# Minibinder design against a Lokiarchaeota acyl-CoA thioesterase

Target, acyl-CoA thioesterase from a Candidatus Lokiarchaeota archaeon (possibly a single domain): MSDLKDNFVKRLLSVKDSIKVKVRFDDTDAMGVVHFKNYLIYLDDGFVAFMNQIENPVEIAVVKEGIVFPVKKIDIVYENFAKFGDYIIVNTQIKEVGKSSITFLHQMYRKSDNALLAKVECIRLIMNLQTKELLNAQKFLTKYV

Starting 64-residue minibinder: SALERLFKKLGLSPEQQELLTRLLEASARRQVYRTDYVDSRNPEEAVAAMMEKQARRYERYLER

Modelled complex:
Amino acid sequence: MSDLKDNFVKRLLSVKDSIKVKVRFDDTDAMGVVHFKNYLIYLDDGFVAFMNQIENPVEIAVVKEGIVFPVKKIDIVYENFAKFGDYIIVNTQIKEVGKSSITFLHQMYRKSDNALLAKVECIRLIMNLQTKELLNAQKFLTKYV
Amino acid sequence: SALERLFKKLGLSPEQQELLTRLLEASARRQVYRTDYVDSRNPEEAVAAMMEKQARRYERYLER
């Protein structure tokens, strides 16, 4: 791999993206707090935004190259609750680049007081939809370099 | 529009153009729903503006 591609991957490990999501009534359960399942939607939004931030948009990968990112594993630790009307800050970064996978770290905070709501590790595979073959993650990440 | 320019730059078939449009619209609706764009008095206009913004962003990536 060229020095340009190696340096690009190293820079990706330091990239952080941040999005703000508004908690809607539909996100909440009978207790008025965000149902735990909806944090999966927030982490997926964070993933899409991160890929845009590194100029490798998911939509283009799917449409032009047939590349998809199935989730292999999600590890979530919930620390606090969010409720209707809250804003959640979702920070996303790459924790690790595997052979054919990328591990994302998502840290979610309540905007009003910066309380940690959830810490997520999400492993996504890099897969060709048509062939079902796993693709080299570093090669995928550097395809435009 | 930026979306039409993006179709041409990517060399997409009509089927790929339709798919990209649907994916961008779905993404834009989620962003408008989840962000301060919900304060817009015209949510369909906000969706269209977000789609245009994303298409321009992706177009710029291809020029580098």
């Amino acid at each position: 791999m060229s020095d340009l591609k190696d340096n690009f991957v190293k820079r990706l490990l330091s990239v952080k993206d941040s999005i703000k999501v508004k908690v809607r009534f539909d996100d909440t359960d009978a207790m008025g707090v965000v149902h735990f399942k909806n944090y999966l939607i927030y982490l997926d939004d964070g993933f899409v935004a991160f890929m845009n931030q590194i100029e490798n948009p998911v939509e283009i990968a799917v449409v032009k190259e047939g590349i998809v990112f199935p989730v292999k594993k999600i590890d979530i630790v919930y620390e606090n609750f969010a409720k209707f009307g809250d804003y959640i800050i979702v920070n996303t970064q790459i924790k690790e680049v595997g052979k054919s996978s990328i591990t994302f770290l998502h840290q979610m905070y309540r905007k009003s007081d910066n309380a940690l709501l959830a810490k997520v590790e999400c492993i996504r595979l890099i897969m060709n939809l048509q062939t079902k073959e796993l693709l080299n993650a570093q090669k995928f990440l550097t395809k435009y370099v | 529009s930026a979306l039409e320019r993006l179709f041409k730059k990517l060399g997409l078939s009509p089927e790929q153009q339709e798919l990209l449009t649907r994916l961008l619209e779905a993404s834009a609706r989620r962003q408008v729903y989840r962000t301060d764009y919900v304060d817009s008095r015209n949510p369909e206009e906000a969706v269209a503006a977000m789609m245009e913004k994303q298409a321009r962003r992706y177009e710029r990536y291809l020029e580098r």

The site on the target includes a stretch from N52 to K64, where I60, V62 and V63 offer nonpolar surface. It extends past helical I41 and D45 to a strand, I19 to K22, and the loop residue R24. All structures and outcomes here are computed, and nothing has been measured.

Each variant is built from and compared with the parent sequence, the best design so far. Swaps are always in the binder.

## 1. L6R, L24E, R57E, R64L

Binder L6 grazes target I60, L24 rests on target E59, R57 lies against target N52, and R64 has no stable partner. The variant is predicted to weaken binding sharply, and no reliable complex emerges. An acid placed beside target E59 may be repelled, though any of the swaps could contribute.

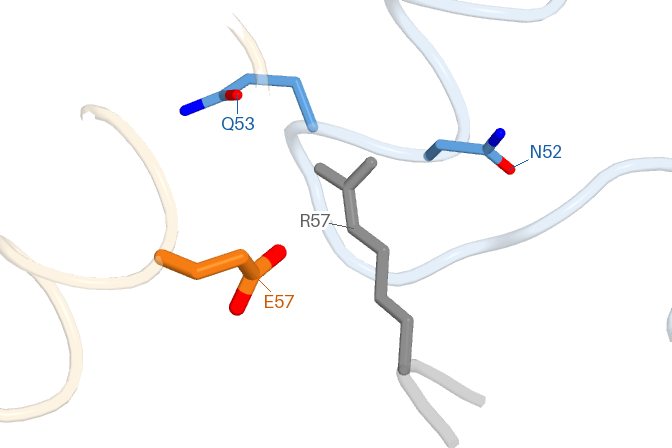
R57E near target N52 and Q53, overlaid on the parent's pose, with the old side chain gray, the new one orange and target residues blue. Only one of the repeated predictions is pictured each time, with dashes for its possible hydrogen bonds; the description keeps to bonds found in a majority of the models.

## 2. Y61I

In binder helix 3, Y61 hydrogen-bonds to the backbone of target N52 and packs against target E55 and P57. Isoleucine is predicted to strengthen binding, and this variant becomes the parent sequence.

I61 keeps the packing without the hydrogen bond, while binder R34 gains a bond to the backbone of target K20. A compact aliphatic side chain may fit against the proline better than a bulky aromatic ring.

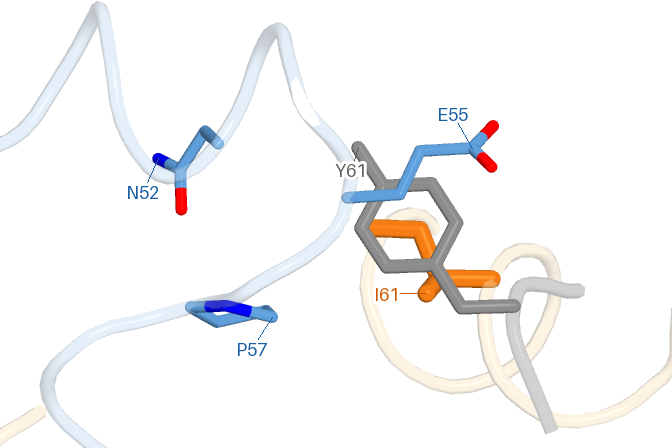
Y61I with target N52, E55 and P57.

## 3. L20M, Y37P

L20, in binder helix 2, touches target I60 and V63, whereas loop residue Y37 has no lasting contact. Together the swaps are predicted to strengthen binding, and both are carried forward.

M20 also reaches target E59, and binder R57 gains a bond to the backbone of target N52. P37 stays off the target. Flexible methionine may fill the surface better, or proline may stiffen the loop.

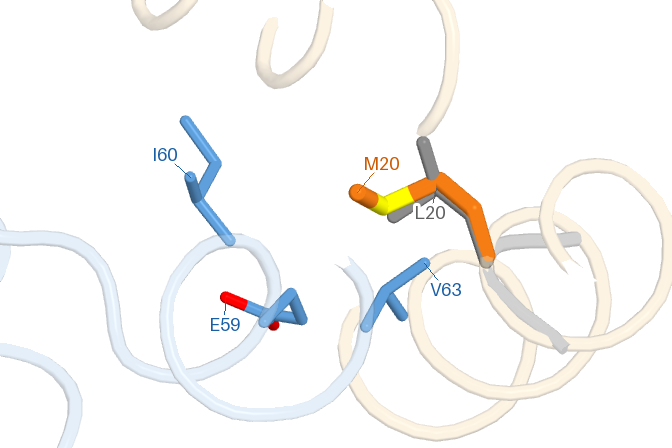
L20M with target E59, I60 and V63.

## 4. L10S, D36N, I61V, R64Q

Binder L10 packs against target I60, and its backbone bonds to target K64. Binder D36 and R64 form salt bridges with target K22 and E55 respectively, and I61 covers target E55 and P57. This combination is predicted to weaken binding.

S10 and Q64 lose contact, and N36 touches target K22 and R24 without a salt bridge. V61 adds target I60 and Y144, but that and new contacts elsewhere apparently fail to offset the lost packing and charge pairs.

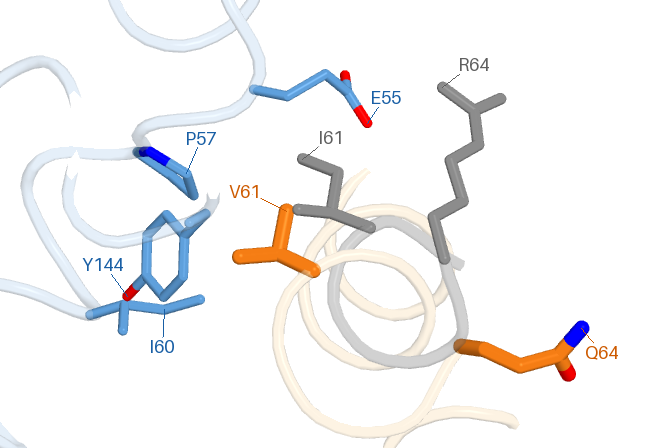
I61V and R64Q with target E55, P57, I60 and Y144.

## 5. S27R, Y58F

Binder S27 hydrogen-bonds to target E59. Binder Y58 bonds to target N52 and E59 and packs against them, P57 and I60. Predicted binding is essentially unchanged, so the parent sequence stays.

R27 forms a salt bridge with target E59 and touches target V48. F58 loses target N52 and the hydrogen bonds but keeps the other packing, which suggests that the ring matters more than the hydroxyl.

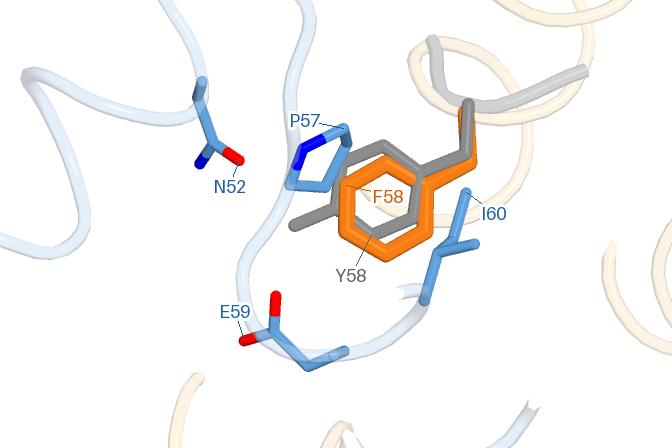
Y58F with target N52, P57, E59 and I60.

## 6. L10A, L19A, D36S, Y58I

Binder L10 and L19 cover target I60 and V63 respectively, D36 pairs with target K22, and Y58 spans target N52, P57, E59 and I60. A large loss of binding strength is predicted.

A10 keeps only its backbone bond, and S36 loses the salt bridge. A19 still meets target V63, and I58 still meets target P57, E59 and I60, but the smaller side chains probably bury less nonpolar surface.

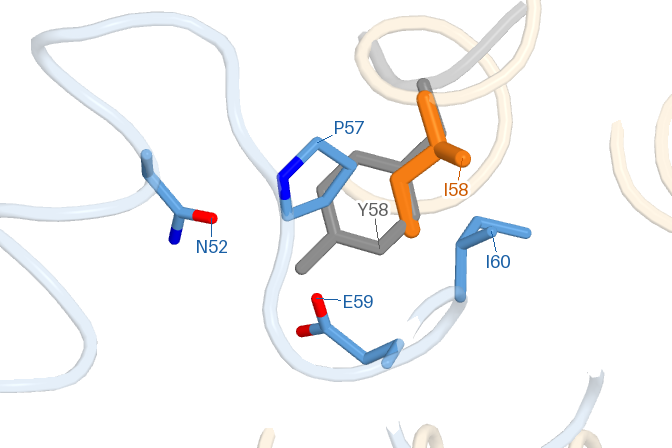
Y58I with target N52, P57, E59 and I60.

## 7. L10E, L19V, V32A, R34E

Binder L10 sits on target I60, L19 sits on target V63, and V32 brushes target R24. Binder R34 packs against target I19, V21 and D45 and bonds to the backbone of target K20 and K22. The swaps are predicted to weaken binding greatly.

E34 loses those bonds and brings a negative charge close to target D45, a likely source of repulsion. E10 trades its packing for a salt bridge with target K64. V19 keeps its contact, and A32 has none.

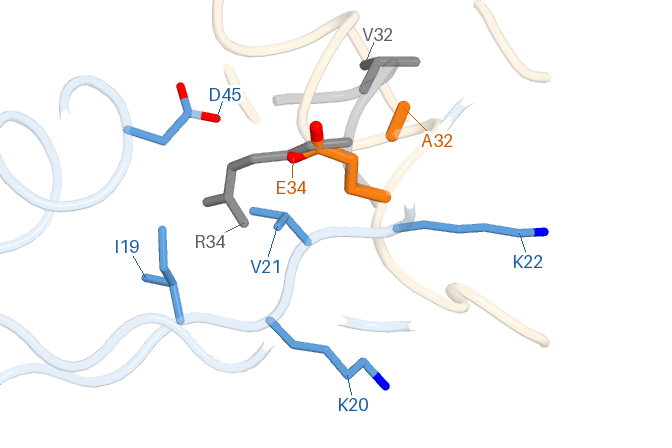
R34E and V32A with target I19, K20, V21, K22 and D45.

## 8. G11W, L24F, R30Q, Y58F

Binder G11 skims target K64, L24 meets target E59, and Y58 lies across target N52, P57, E59 and I60. Binder R30 packs against target I41 and forms a salt bridge with target D45. The variant is predicted to weaken binding severely, and its placement on the target is uncertain.

Y58F was tolerated in variant 5, so the lost charge at 30 or the added bulk at 11 and 24 is a likelier cause.

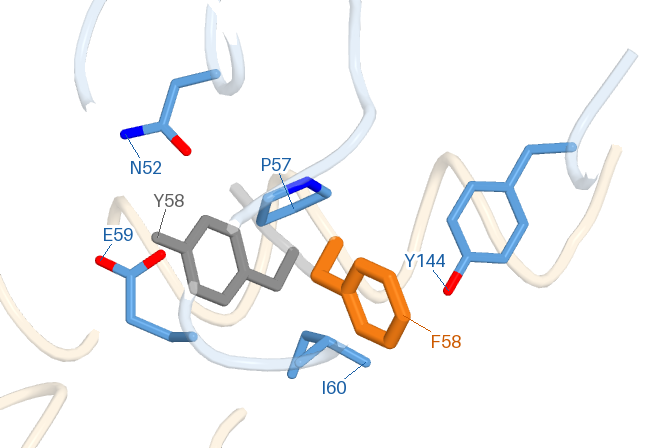
Y58F with target N52, P57, E59, I60 and Y144.

## 9. Q16I, L24I, R30K, Y33T

Binder Q16 bonds to the backbone of target V63, L24 touches target E59, and R30 pairs with target D45. Binder Y33 lies on target R24, with a backbone bond to it and a hydrogen bond to target D27. Predicted binding is far weaker, with no dependable pose.

Isoleucine lacks glutamine's bonding amide, and threonine lacks tyrosine's reach. Either could matter, so this says little about whether lysine can replace R30.

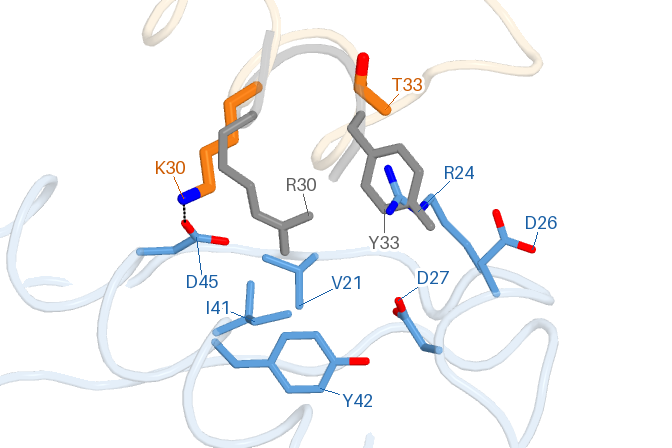
R30K and Y33T with target residues including R24, D27, I41 and D45.

## 10. M20A, L23F, S27D, R34T

All four sit in binder helix 2. M20 covers target E59, I60 and V63, L23 touches target V62, S27 bonds to target E59, and R34 runs along the target strand. These swaps are predicted to weaken binding drastically, leaving the binding mode unresolved.

Shortening 20 and 34 probably removes packing at both ends of the site, while the new aspartate may repel target E59.

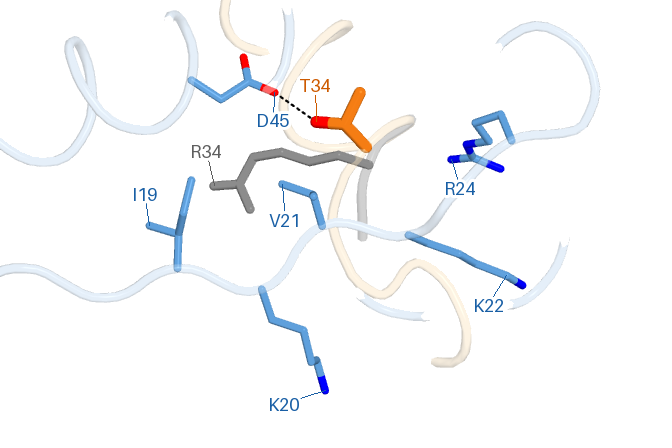
R34T with target I19 to K22, R24 and D45.

## 11. R30Q

Binder R30 lies against target I41 and D45, forming a salt bridge with the aspartate. This single swap is predicted to weaken binding greatly.

Q30 only grazes those residues. Nearby, binder Y33 loses its bond to target D27, and binder R34 loses target I19 and K20. The long, charged arginine seems to position this whole end of helix 2, which could also account for variant 8.

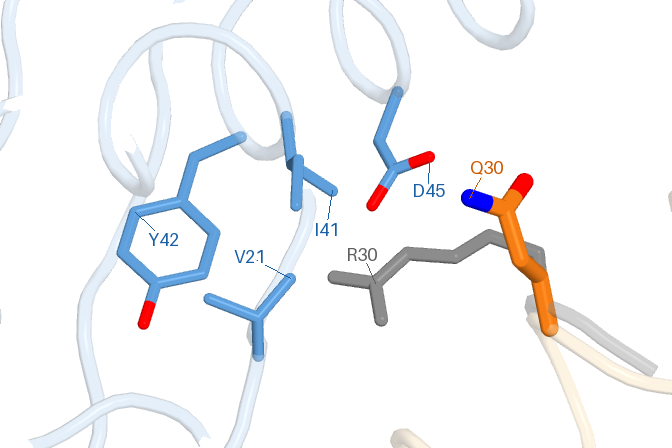
R30Q with target V21, I41, Y42 and D45.

## 12. L10K, L24H, D36N, R64K

Binder L10 and L24 pack against target I60 and E59, while binder D36 and R64 pair with target K22 and E55. Much weaker binding is predicted, and the complex cannot be placed reliably.

R64K conserves charge, so replacing the leucines with polar residues is the more plausible problem, perhaps compounded by neutralizing position 36.

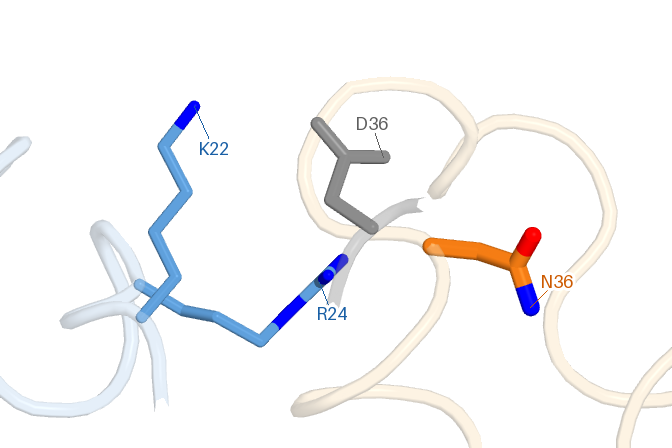
D36N with target K22 and R24.

## 13. K53E

K53, in binder helix 3, makes no persistent contact with the target. Reversing its charge leaves predicted binding about the same, and the swap is not kept. E53 also stays clear of the target, which probably explains the tolerance.

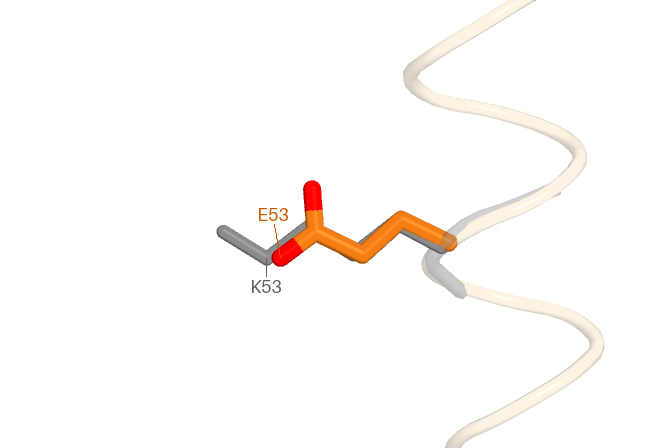
K53E, with no target residue close enough to draw.

## 14. S27R

Binder S27 hydrogen-bonds to target E59. Arginine alone is predicted to make little difference to binding, and serine is retained.

R27 again contacts target V48 and pairs with target E59. The cost of immobilizing and desolvating a long side chain may cancel the benefit.

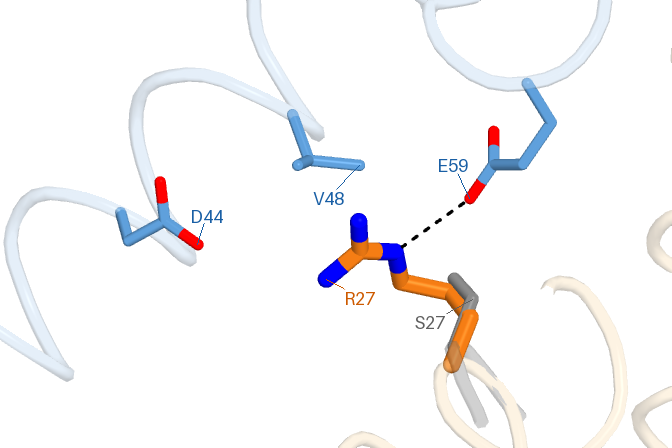
S27R with target D44, V48 and E59.

## 15. L23A

Binder L23 packs against target V62. Trimming it to alanine is predicted to weaken binding.

A23 touches target E59 instead, and binder L12 loses target V63. Leucine's length is probably needed to reach the valine and keep this nonpolar patch covered.

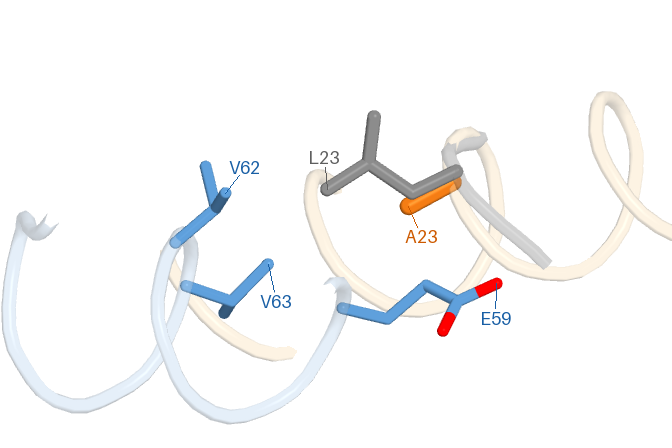
L23A with target E59, V62 and V63.

## 16. R57F

Binder R57 packs against target N52 and bonds to its backbone. With phenylalanine, binding is predicted to weaken.

F57 keeps the packing but cannot make the bond, and binder Y58 stops packing against target N52. A rigid, nonpolar ring may be a poor match for this polar spot.

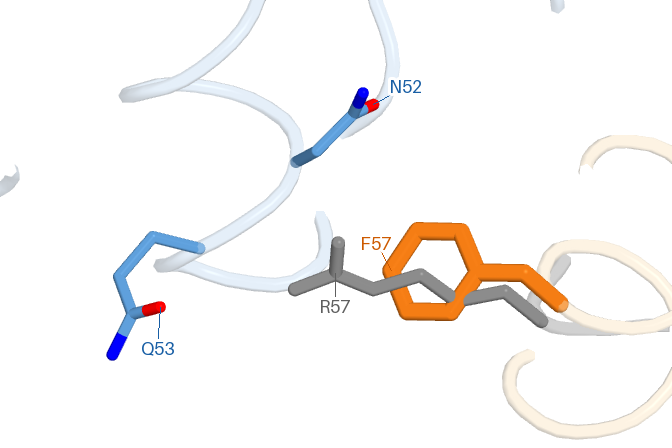
R57F with target N52 and Q53.

## 17. L12A, Q16N, L24K, D36P

Binder L12 and Q16 both contact target V63, Q16 through a hydrogen bond as well. Binder L24 touches target E59, and D36 pairs with target K22. The set is predicted to weaken binding steeply, and no convincing pose is found.

Shorter side chains at 12 and 16 may fall short of target V63. Every variant replacing L24 has lost its pose, though always with other swaps present.

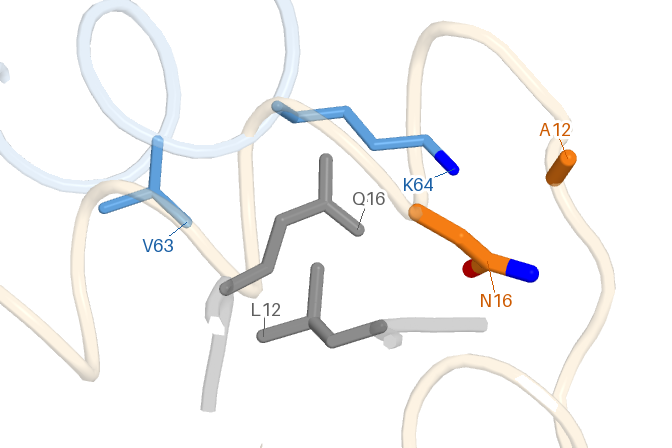
Q16N and L12A near target V63 and K64, overlaid on the parent's pose.

## 18. Y33I, I61V

Binder Y33 engages target R24 and D27, and I61 packs against target E55 and P57. The pair is predicted to weaken binding by a wide margin.

I33 still touches target R24 but loses both the backbone bond and the bond to D27. V61 exchanges target P57 for Y144. Binder R30 also loses target I41, so loosening at this end of helix 2 may contribute, although the two swaps cannot be separated.

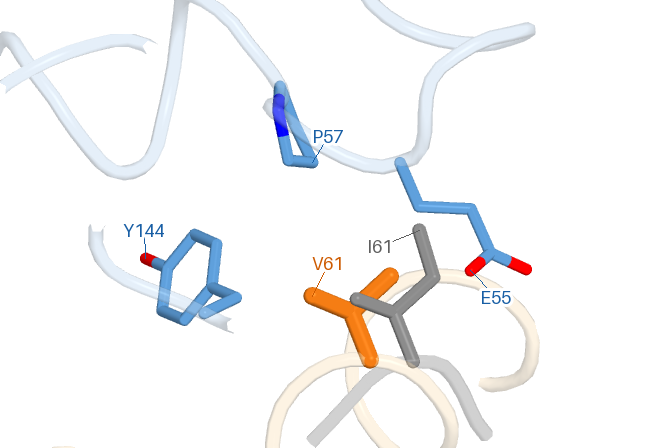
I61V with target E55, P57 and Y144.

## 19. T35G, R57Q, Y58F, R64K

Binder loop residue T35 has no regular partner, and R57 bonds to the backbone of target N52. Binder Y58 bonds to target N52 and E59, and R64 pairs with target E55. The variant is predicted to strengthen binding and becomes the parent sequence.

G35 brushes target R24, Q57 only grazes target N52, and F58 packs against target P57, E59 and I60. K64 keeps the salt bridge and adds packing against target E55. Binder R34 gains a salt bridge to target D45 while losing its bond to target K20, and binder D36 loses target K22. Glycine may let the loop settle differently, but no single swap can be credited.

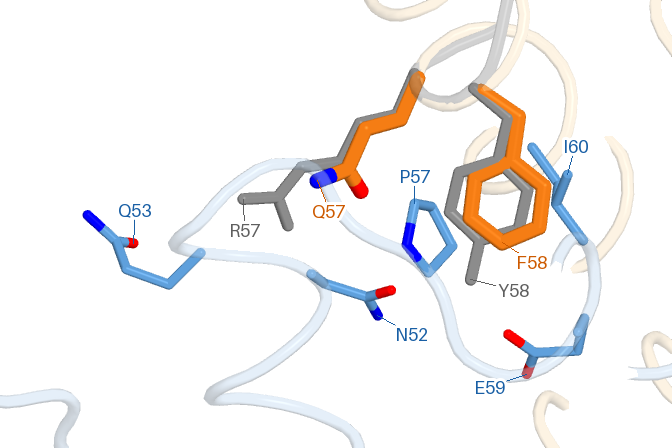
Y58F and R57Q with target N52, Q53, P57, E59 and I60.

## The resulting design

Variant 19 is the best overall. It carries L20M, T35G, Y37P, R57Q, Y58F, Y61I and R64K, has a confidently modelled interface, and is predicted to bind far more strongly than the starting design.

Final sequence: SALERLFKKLGLSPEQQELMTRLLEASARRQVYRGDPVDSRNPEEAVAAMMEKQARQFERILEK

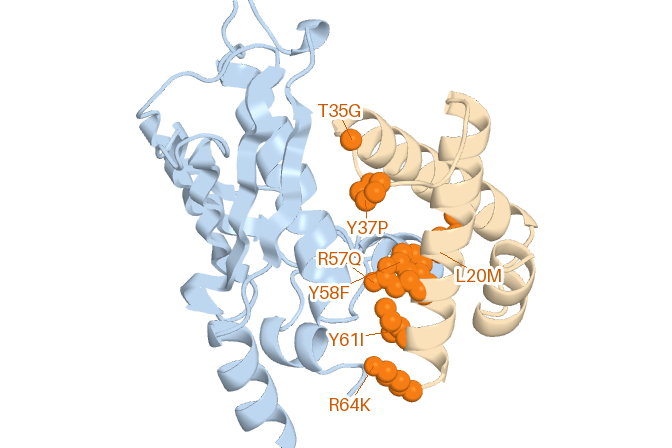
The final complex, with the target pale blue, the binder pale orange and side chains that differ from the start as orange spheres.

## What this target wants from a binder

The predictions favor sizeable nonpolar side chains over target P57, E59, I60, V62 and V63. Binder L10, L12, L19, M20, L23, L24, F58 and I61 supply them, with Q16 bonding to the backbone of target V63. Single swaps support leucine over alanine at 23 and isoleucine over tyrosine at 61. Evidence for the rest comes from combined swaps.

At the other end, the predictions favor arginine at binder 30 and 34 facing target D45, and tyrosine at 33 against target R24 and D27. R30 has the clearest support. A basic residue at binder 64 complements target E55, while the tested swaps at 27 and 53 make little difference.

The predictions argue against neutralizing binder R30, placing phenylalanine at 57, shrinking the nonpolar contacts, or putting acids beside target D45 and E59. They do not reward every polar contact: an added salt bridge at binder 27 brings no gain, and the hydroxyls at 58 and 61 appear dispensable.